Student: How does a binder grip a surface where charged carboxylates lie among small polar side chains and exposed backbone, with little hydrophobic surface to bury?

Tutor: That is the problem at this site on aspartate 1-decarboxylase, a patch of strands and loops. Each polar group that a binder covers gives up water and needs a suitable partner in return.

Student: The target sequence is MMRTLFKSKIHRATVTQADLHYVGSVTVDAALMEAADLLPGELVHIVDIDNGARLETYVIEGERGSGVIGINGAAAHLVHPGDLVILISYAQVDDAEARAFVPRVVHVDADNRIVALGSDASAPVPGSRTERSPQAVVAGG

The starting minibinder, 66 residues long, is REPSMQEAFQMLERGEVTFEEFEAMVREVAERSGGRLAARAERVVRAGRFWLRFNPEEYAEAAARQ

The two are predicted to dock like this:
Amino acid sequence: MMRTLFKSKIHRATVTQADLHYVGSVTVDAALMEAADLLPGELVHIVDIDNGARLETYVIEGERGSGVIGINGAAAHLVHPGDLVILISYAQVDDAEARAFVPRVVHVDADNRIVALGSDASAPVPGSRTERSPQAVVAGG
Amino acid sequence: REPSMQEAFQMLERGEVTFEEFEAMVREVAERSGGRLAARAERVVRAGRFWLRFNPEEYAEAAARQ
């Protein structure tokens, strides 16, 4: 039996641009793609924290280290520059492998730079060194 | 009618306002909200700065048409 599991998310990233005139997709900084295990053309879900919009599209590669999160095409009616979003990917995993599957969580700062990597398919494990609260991250700038 | 932050961003993209005018427009929306939208305004201003940095020729061309 195959299960659809949460594979990765880029959590609370800031949309840097939105353009109706491009083919429907989302442009994502290549460093974020690598951290979130996203390939060009891969399906992602986008949840807009500021307005509750939810949509699906595919990822295209953006300039590494730029912090780009570009909403392309009709989605630009729903998701706007400056909005906080979550980009979520899923994997089809065999039932046996699913029981040990560990997702990736990418936390970013206001410039969409990676500040922490974790796995939070469940509540944070007490004593984890790789998982921090938003308050702890703010202290580092 | 006063422009929204989204409308201000579109005006920036169309070259109808400078970044400084855009920034003032976005901050005015936040002020009218009694500060409730202050964090969102900061993000919108940051996004406008990002857009100009990565699209300087598009802005210059659009502004020249004004």
């Amino acid at each position: 039996m195959m299960r659809t599991l949460f594979k990765s998310k880029i959590h609370r990233a800031t949309v840097t641009q939105a353009d109706l005139h491009y083919v429907g997709s989302v442009t994502v900084d290549a460093a974020l793609m690598e951290a979130a295990d996203l390939l060009p053309g891969e399906l992602v879900h986008i949840v807009d924290i500021d307005n509750g919009a939810r949509l699906e599209t595919y990822v295209i590669e953006g300039e590494r280290g730029s912090g780009v999160i570009g909403i392309n095409g009709a989605a630009a009616h729903l998701v706007h520059p400056g909005d906080l979003v979550i980009l979520i990917s899923y994997a089809q995993v065999d039932d046996a492998e699913a029981r040990a599957f560990v997702p990736r969580v990418v936390h970013v700062d206001a410039d969409n730079r990676i500040v922490a990597l974790g796995s939070d398919a469940s509540a944070p494990v007490p004593g984890s060194r790789t998982e921090r609260s938003p308050q702890a991250v703010v202290a580092g700038g | 009618r006063e422009p929204s932050m989204q409308e201000a961003f579109q005006m920036l993209e169309r070259g109808e306002v400078t970044f400084e005018e855009f920034e003032a427009m976005v901050r005015e929306v936040a002020e009218r909200s009694g500060g409730r939208l202050a964090a969102r305004a900061e993000r919108v201003v940051r996004a406008g700065r990002f857009w100009l940095r990565f699209n300087p020729e598009e802005y210059a061309e659009a502004a020249a048409r004004q």

How do they meet?

Tutor: All structures and binding outcomes here are computed predictions, with no experimental measurement behind them. The binder's third helix makes most of the contacts. Its Arg40, Arg43 and Arg46 form salt bridges with target Asp83, Asp50 and Asp111, respectively. Further along, its Ala47, Phe50 and Phe54 cover target Pro81, Thr16 and the loop from Ser66 to Val68. From the first helix, binder Gln6 and Phe9 reach target His80 and Pro81.

Student: Each round mutates the binder and is compared with the running best. What does Phe50Tyr do in round one?

Tutor: It is predicted to weaken binding greatly. Binder Phe50 lies against target Thr16, Ser66, Gly67 and Val68. Tyrosine keeps Thr16 and hydrogen-bonds to target Asp111 but leaves the loop, a trade that seems not to pay. Elsewhere, binder Arg40 gains contact with target Asp50, while binder Glu58 nears the similarly charged target Asp19.

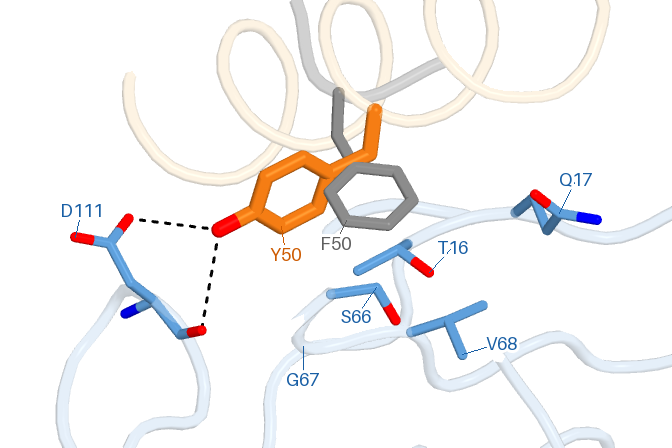
Phe50Tyr, with the old side chain gray, the new one orange, and target residues including Thr16, Ser66 and Asp111 blue. Here and below, any dashes link polar atoms that lie close in one sampled model; the text follows the consensus of the predictions, so the two can differ.

Student: And Phe50Asp in round two?

Tutor: Predicted affinity decreases sharply, and the binder has no reliable placement. Aspartate removes the ring that covers the loop and probably brings negative charge near target Asp111.

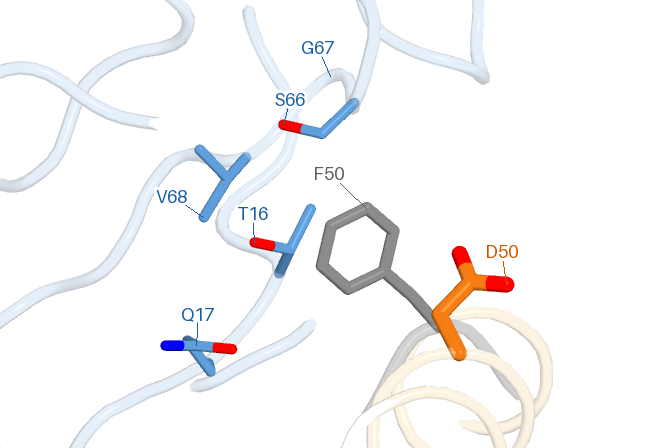
Phe50Asp beside target Thr16, Ser66, Gly67 and Val68.

Student: Round three is Glu13Gln, in the first helix. What happens?

Tutor: Predicted affinity is essentially unchanged, so the start remains the running best. Either side chain only grazes target Ala18. Binder Glu58 again approaches target Asp19, here with no evident net cost.

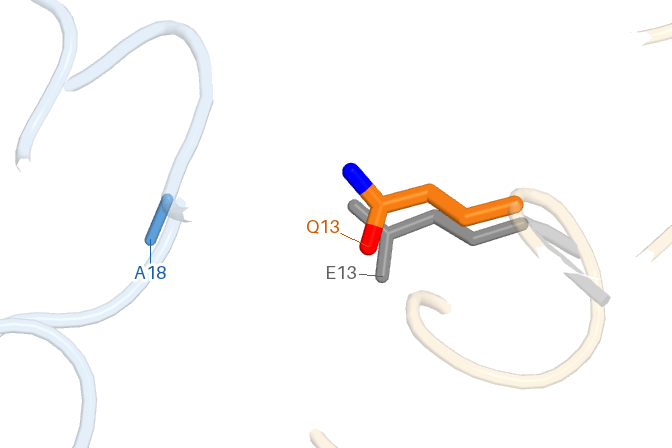
Glu13Gln near target Ala18.

Student: What about round four, Gln6Met + Arg43Gly + Phe50Tyr + Asn55Phe?

Tutor: The set is predicted to destabilize the complex severely, leaving its geometry uncertain. Glycine discards binder Arg43's salt bridge, its hydrogen bond to the target Gly82 backbone, and its packing against target Thr14 and Leu84. Glycine also tends to loosen helices. But Phe50Tyr is costly alone, so the blame cannot be assigned.

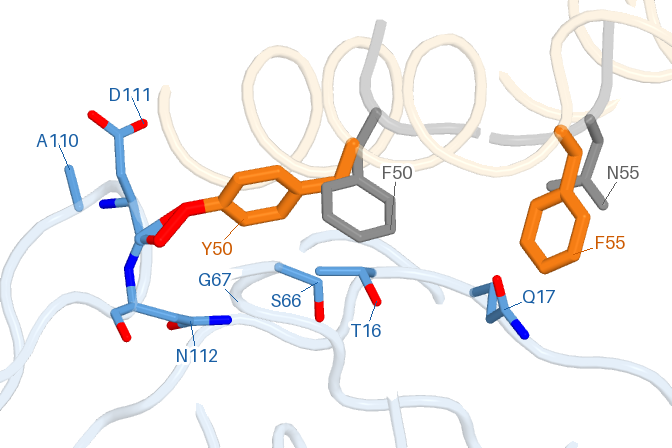
Phe50Tyr and Asn55Phe with target Thr16, Gln17, Ser66 and Asp111.

Student: How does Gln6Asn + Arg43Tyr + Arg46Leu + Ala47His fare in round five?

Tutor: This design is predicted to bind far worse, with no dependable pose. Two salt-bridging arginines disappear, and histidine may crowd the space where binder Ala47 fits against target Thr16 and Pro81.

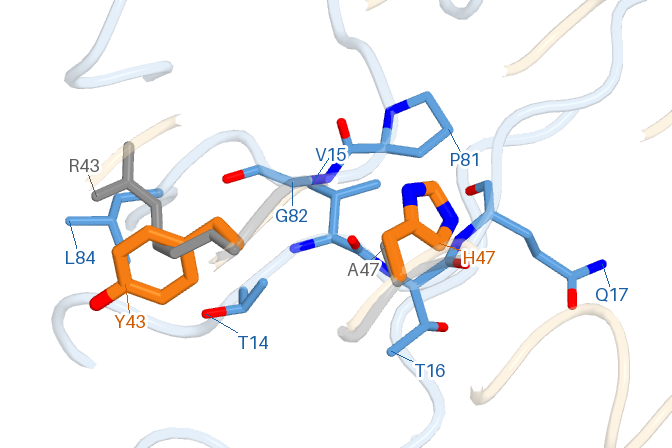
Arg43Tyr and Ala47His laid onto the earlier pose, near target Thr14, Thr16 and Pro81.

Student: And round six, Phe9Trp + Arg43Tyr + Arg46Glu + Phe54Leu?

Tutor: It is expected to reduce affinity greatly, and the interface cannot be modelled with confidence. Glutamate at binder position 46 would face target Asp111 with the same charge, plausibly turning attraction into repulsion, though three other contacting residues change too.

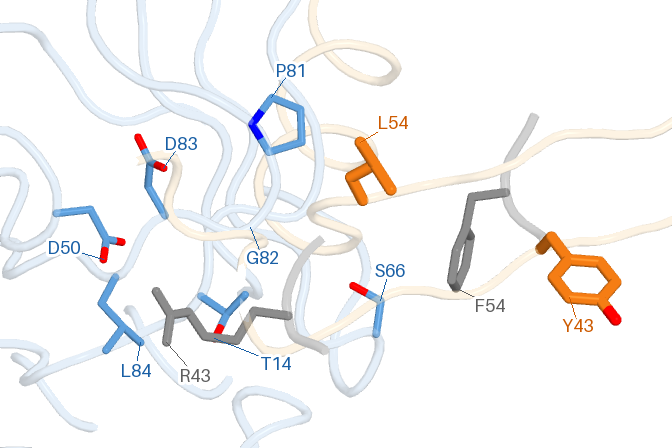
Arg43Tyr and Phe54Leu superimposed on the earlier pose, with target Asp50, Ser66 and Gly82.

Student: What does Arg40Gln do in round seven?

Tutor: Predicted affinity decreases steeply. Glutamine remains polar but cannot form binder Arg40's salt bridge with target Asp83, and no clear binding mode emerges. This single mutation suggests that the positive charge itself matters here.

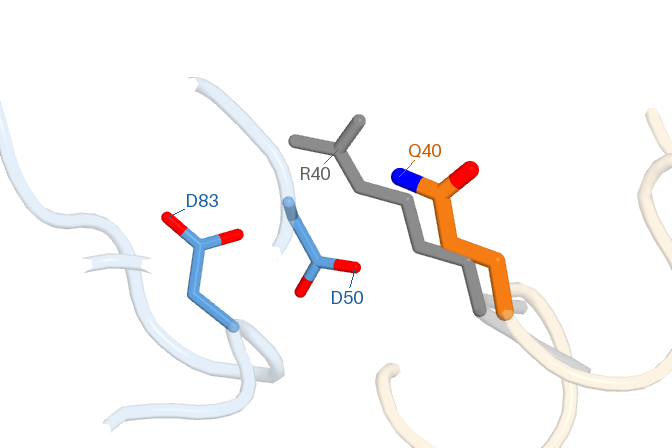
Arg40Gln beside target Asp50 and Asp83.

Student: Round eight brings Gln6His + Thr18Ser + Phe50Arg + Phe54Asn. What is the result?

Tutor: It is predicted to bind worse, so the start still stands. Binder Arg50 touches target Thr16, forms a salt bridge with Asp111, and hydrogen-bonds to the backbones of Ser66 and Asp111. However, the loop packing of both phenylalanines is gone, and binder Asn54 finds no lasting partner. Binder His6 rests on target His80 without glutamine's hydrogen bond, while binder loop position 18 stays out of steady contact. The losses apparently outweigh the gains.

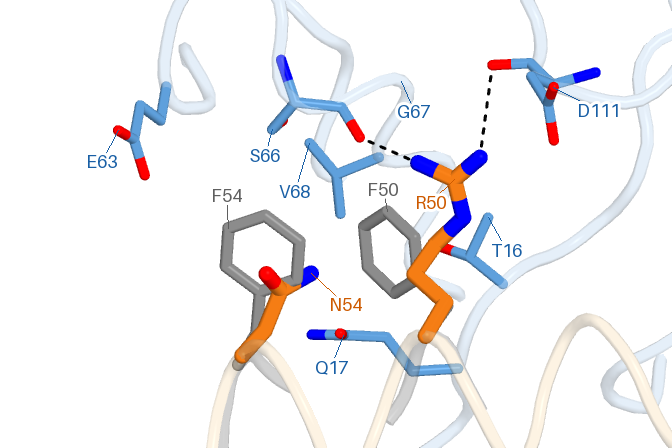
Phe50Arg and Phe54Asn with target Thr16, Ser66 and Asp111.

Student: And Gln6Pro + Arg40Lys + Phe50Arg + Trp51Tyr in round nine?

Tutor: Together they are predicted to strengthen binding, and all four enter the running best. Binder Lys40 pairs with both target Asp50 and Asp83, where arginine bridges only to Asp83, and it lies against target Gly82. Binder Arg50 keeps target Thr16, exchanging loop packing for a hydrogen bond to the Ser66 backbone and a salt bridge with Asp111.

Binder Tyr51 settles against target Gln17, which tryptophan only brushes, and binder Phe9 joins it there. Binder Pro6 touches target His80 without a hydrogen bond, and binder Ala47 loses target Pro81. Better charge pairing may explain the gain, but no mutation is isolated.

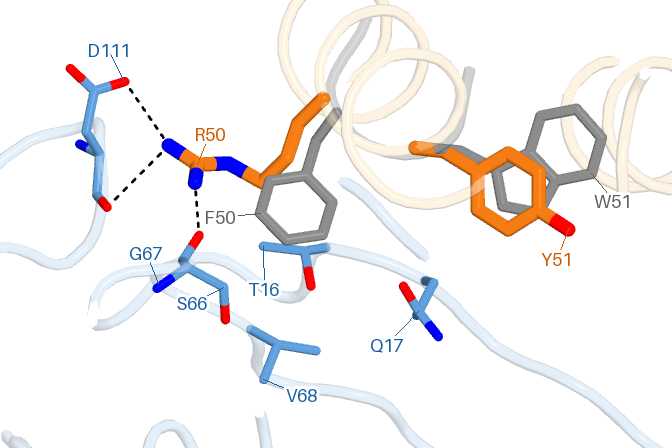
Phe50Arg and Trp51Tyr with target Thr16, Gln17, Ser66 and Asp111.

Student: Round ten is Asn55Arg, in the loop after the third helix. How does it do?

Tutor: It is predicted to destabilize the complex greatly. Binder Asn55 only skims target Gln17, and arginine holds no steady contact. Binder Arg50 gains target Gly67 but also nears the positive target Arg113. That repulsion may contribute, yet the contacts hardly explain so large a loss.

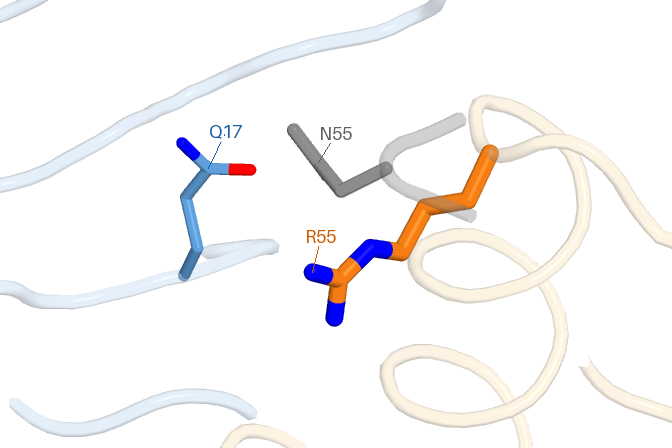
Asn55Arg near target Gln17.

Student: What of round eleven, Phe9Arg + Glu13Lys + Lys40Phe + Arg46Tyr?

Tutor: The variant is predicted to bind much worse, and its placement is unresolved. Aromatic rings cannot replace the salt bridges of binder Lys40 and Arg46, and the Phe9 ring that covers target Gln17 and Pro81 is also removed. Any of these losses could matter.

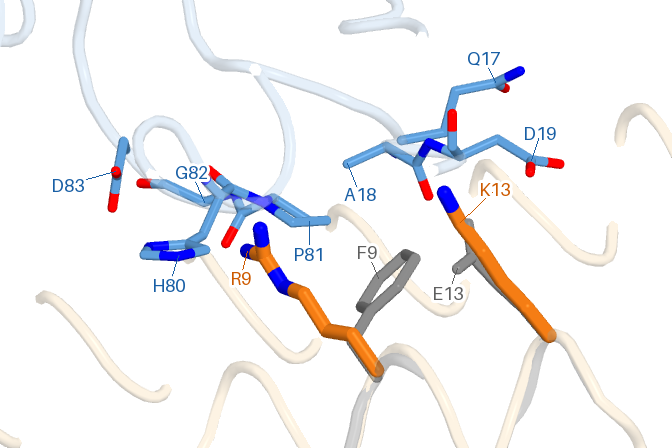
Phe9Arg and Glu13Lys laid onto the earlier pose, near target Gln17, Ala18 and Pro81.

Student: And Lys40Tyr + Arg43Leu in round twelve?

Tutor: The pair is expected to reduce affinity drastically, with no trustworthy pose. It removes both positive charges facing target Asp50 and Asp83, probably leaving those carboxylates without partners.

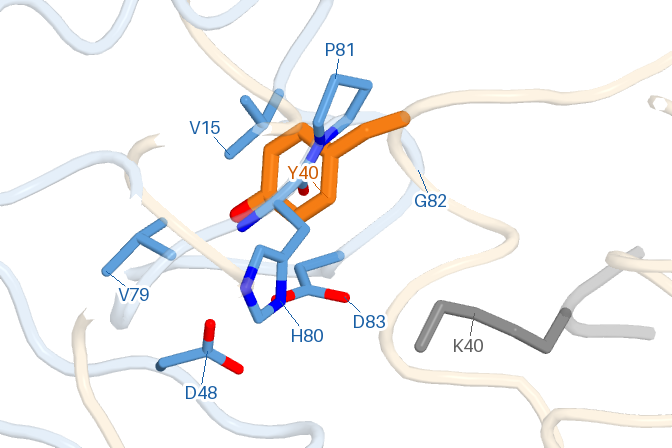
Lys40Tyr superimposed on the earlier pose, beside target Pro81, Gly82 and Asp83.

Student: Round thirteen applies Glu13Gln to the present running best. What happens?

Tutor: Predicted affinity increases, and the mutation is kept. Binder Glu13 makes only glancing contact with target Gln17 and Ala18, whereas Gln13 hydrogen-bonds to the Ala18 backbone. An amide can donate a hydrogen bond, which a carboxylate cannot. Since the same mutation is neutral in round three, the round nine mutations presumably position it to make this bond.

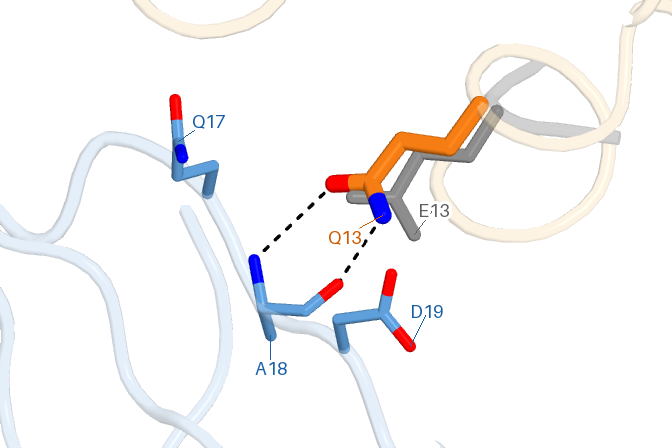
Glu13Gln with target Gln17, Ala18 and Asp19.

Student: How about Arg43Trp + Arg50Tyr in round fourteen?

Tutor: They are predicted to weaken binding severely, and the binder finds no convincing position. The arginines supply salt bridges to target Asp50 and Asp111 and hydrogen bonds to the target backbone at Gly82 and Ser66. Neutral, rigid rings probably cannot reproduce that network.

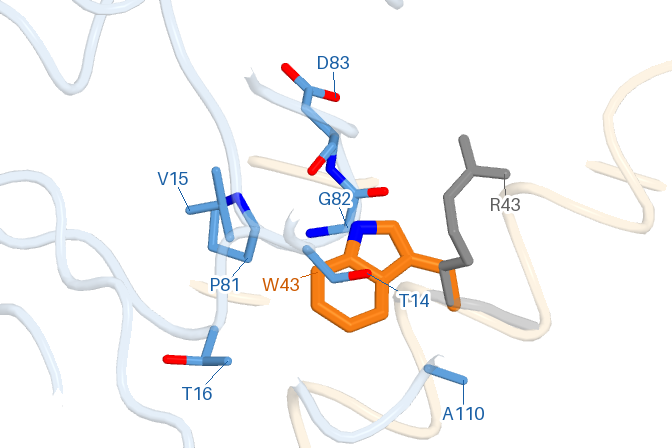
Arg43Trp laid onto the earlier pose, near target Thr14, Gly82 and Asp83.

Student: And round fifteen, Arg50Lys + Phe54Asn?

Tutor: This pair is predicted to stabilize the complex and joins the running best. Binder Lys50 still lies against target Thr16 and Asp111, adds Gly67 and hydrogen-bonds to the Asp111 backbone, giving up arginine's salt bridge and Ser66 contacts. Binder Asn54 takes over hydrogen bonding to the target Ser66 backbone, where phenylalanine simply packs. Asn54 lacks a partner alongside Arg50 in round eight, so the two positions may cooperate, though other residues differ as well.

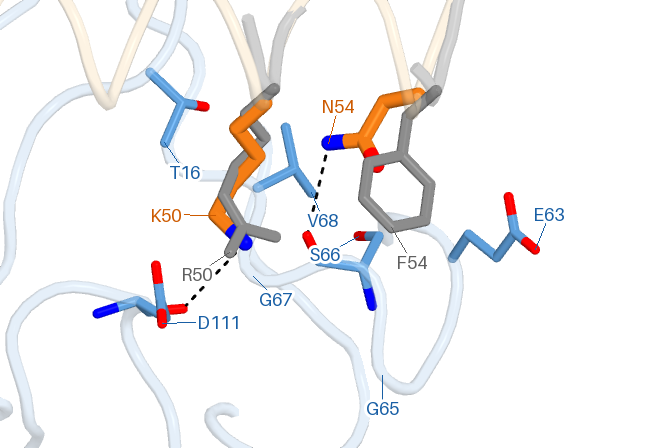
Arg50Lys and Phe54Asn with target Thr16, Ser66, Gly67 and Asp111.

Student: What does Glu58Arg, in the fourth helix, do in round sixteen?

Tutor: It is expected to reduce affinity and is not kept. Binder Glu58 scarcely reaches target Tyr22, and arginine makes no persistent contact. Binder Asn55 also loses the hydrogen bond to target Gln17 that it makes in the running best, so the cost may be indirect.

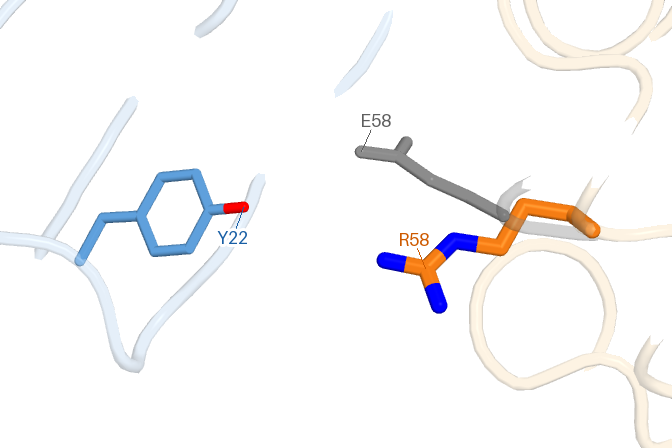
Glu58Arg near target Tyr22.

Student: Which design is best overall?

Tutor: The one from round fifteen, which is predicted to bind far better than the start and has a confidently modelled interface. It carries Gln6Pro + Glu13Gln + Arg40Lys + Phe50Lys + Trp51Tyr + Phe54Asn.

Its sequence is REPSMPEAFQMLQRGEVTFEEFEAMVREVAERSGGRLAAKAERVVRAGRKYLRNNPEEYAEAAARQ

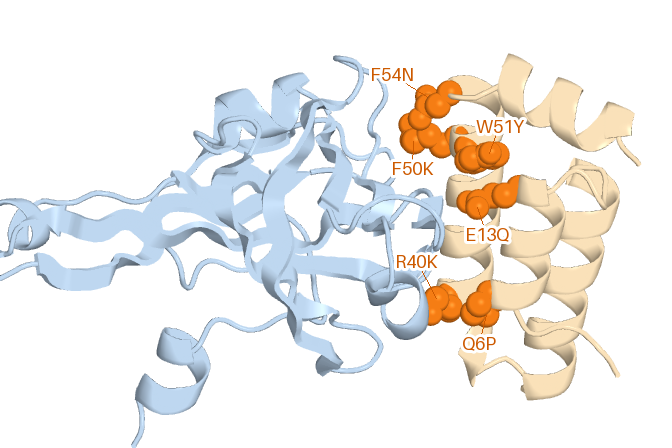
The final complex, with the target pale blue, the binder pale orange, and side chains that differ from the start as orange spheres.

Student: So what does this target want from a binder?

Tutor: The predictions favor a helix that presents positive side chains to the target's aspartates: binder Lys40 to Asp50 and Asp83, Arg43 to Asp50, and Arg46 to Asp111. Further along, the favored design keeps a small Ala47 against target Thr16, and uses Lys50 and Asn54 together to hydrogen-bond to the target backbone at Asp111 and Ser66. Neutral amides suit the edge, with binder Gln13 at target Ala18 and binder Asn55 at target Gln17. The rings of binder Pro6, Phe9 and Tyr51 cover target His80, Pro81 and Gln17, though their separate contributions are untested.

The predictions disfavor removing the charge at binder position 40, combinations that replace Arg43 or Arg46, and tyrosine or aspartate at position 50. They also disfavor arginine at positions 55 and 58, which suggests that positive charge helps only where the target offers it a partner.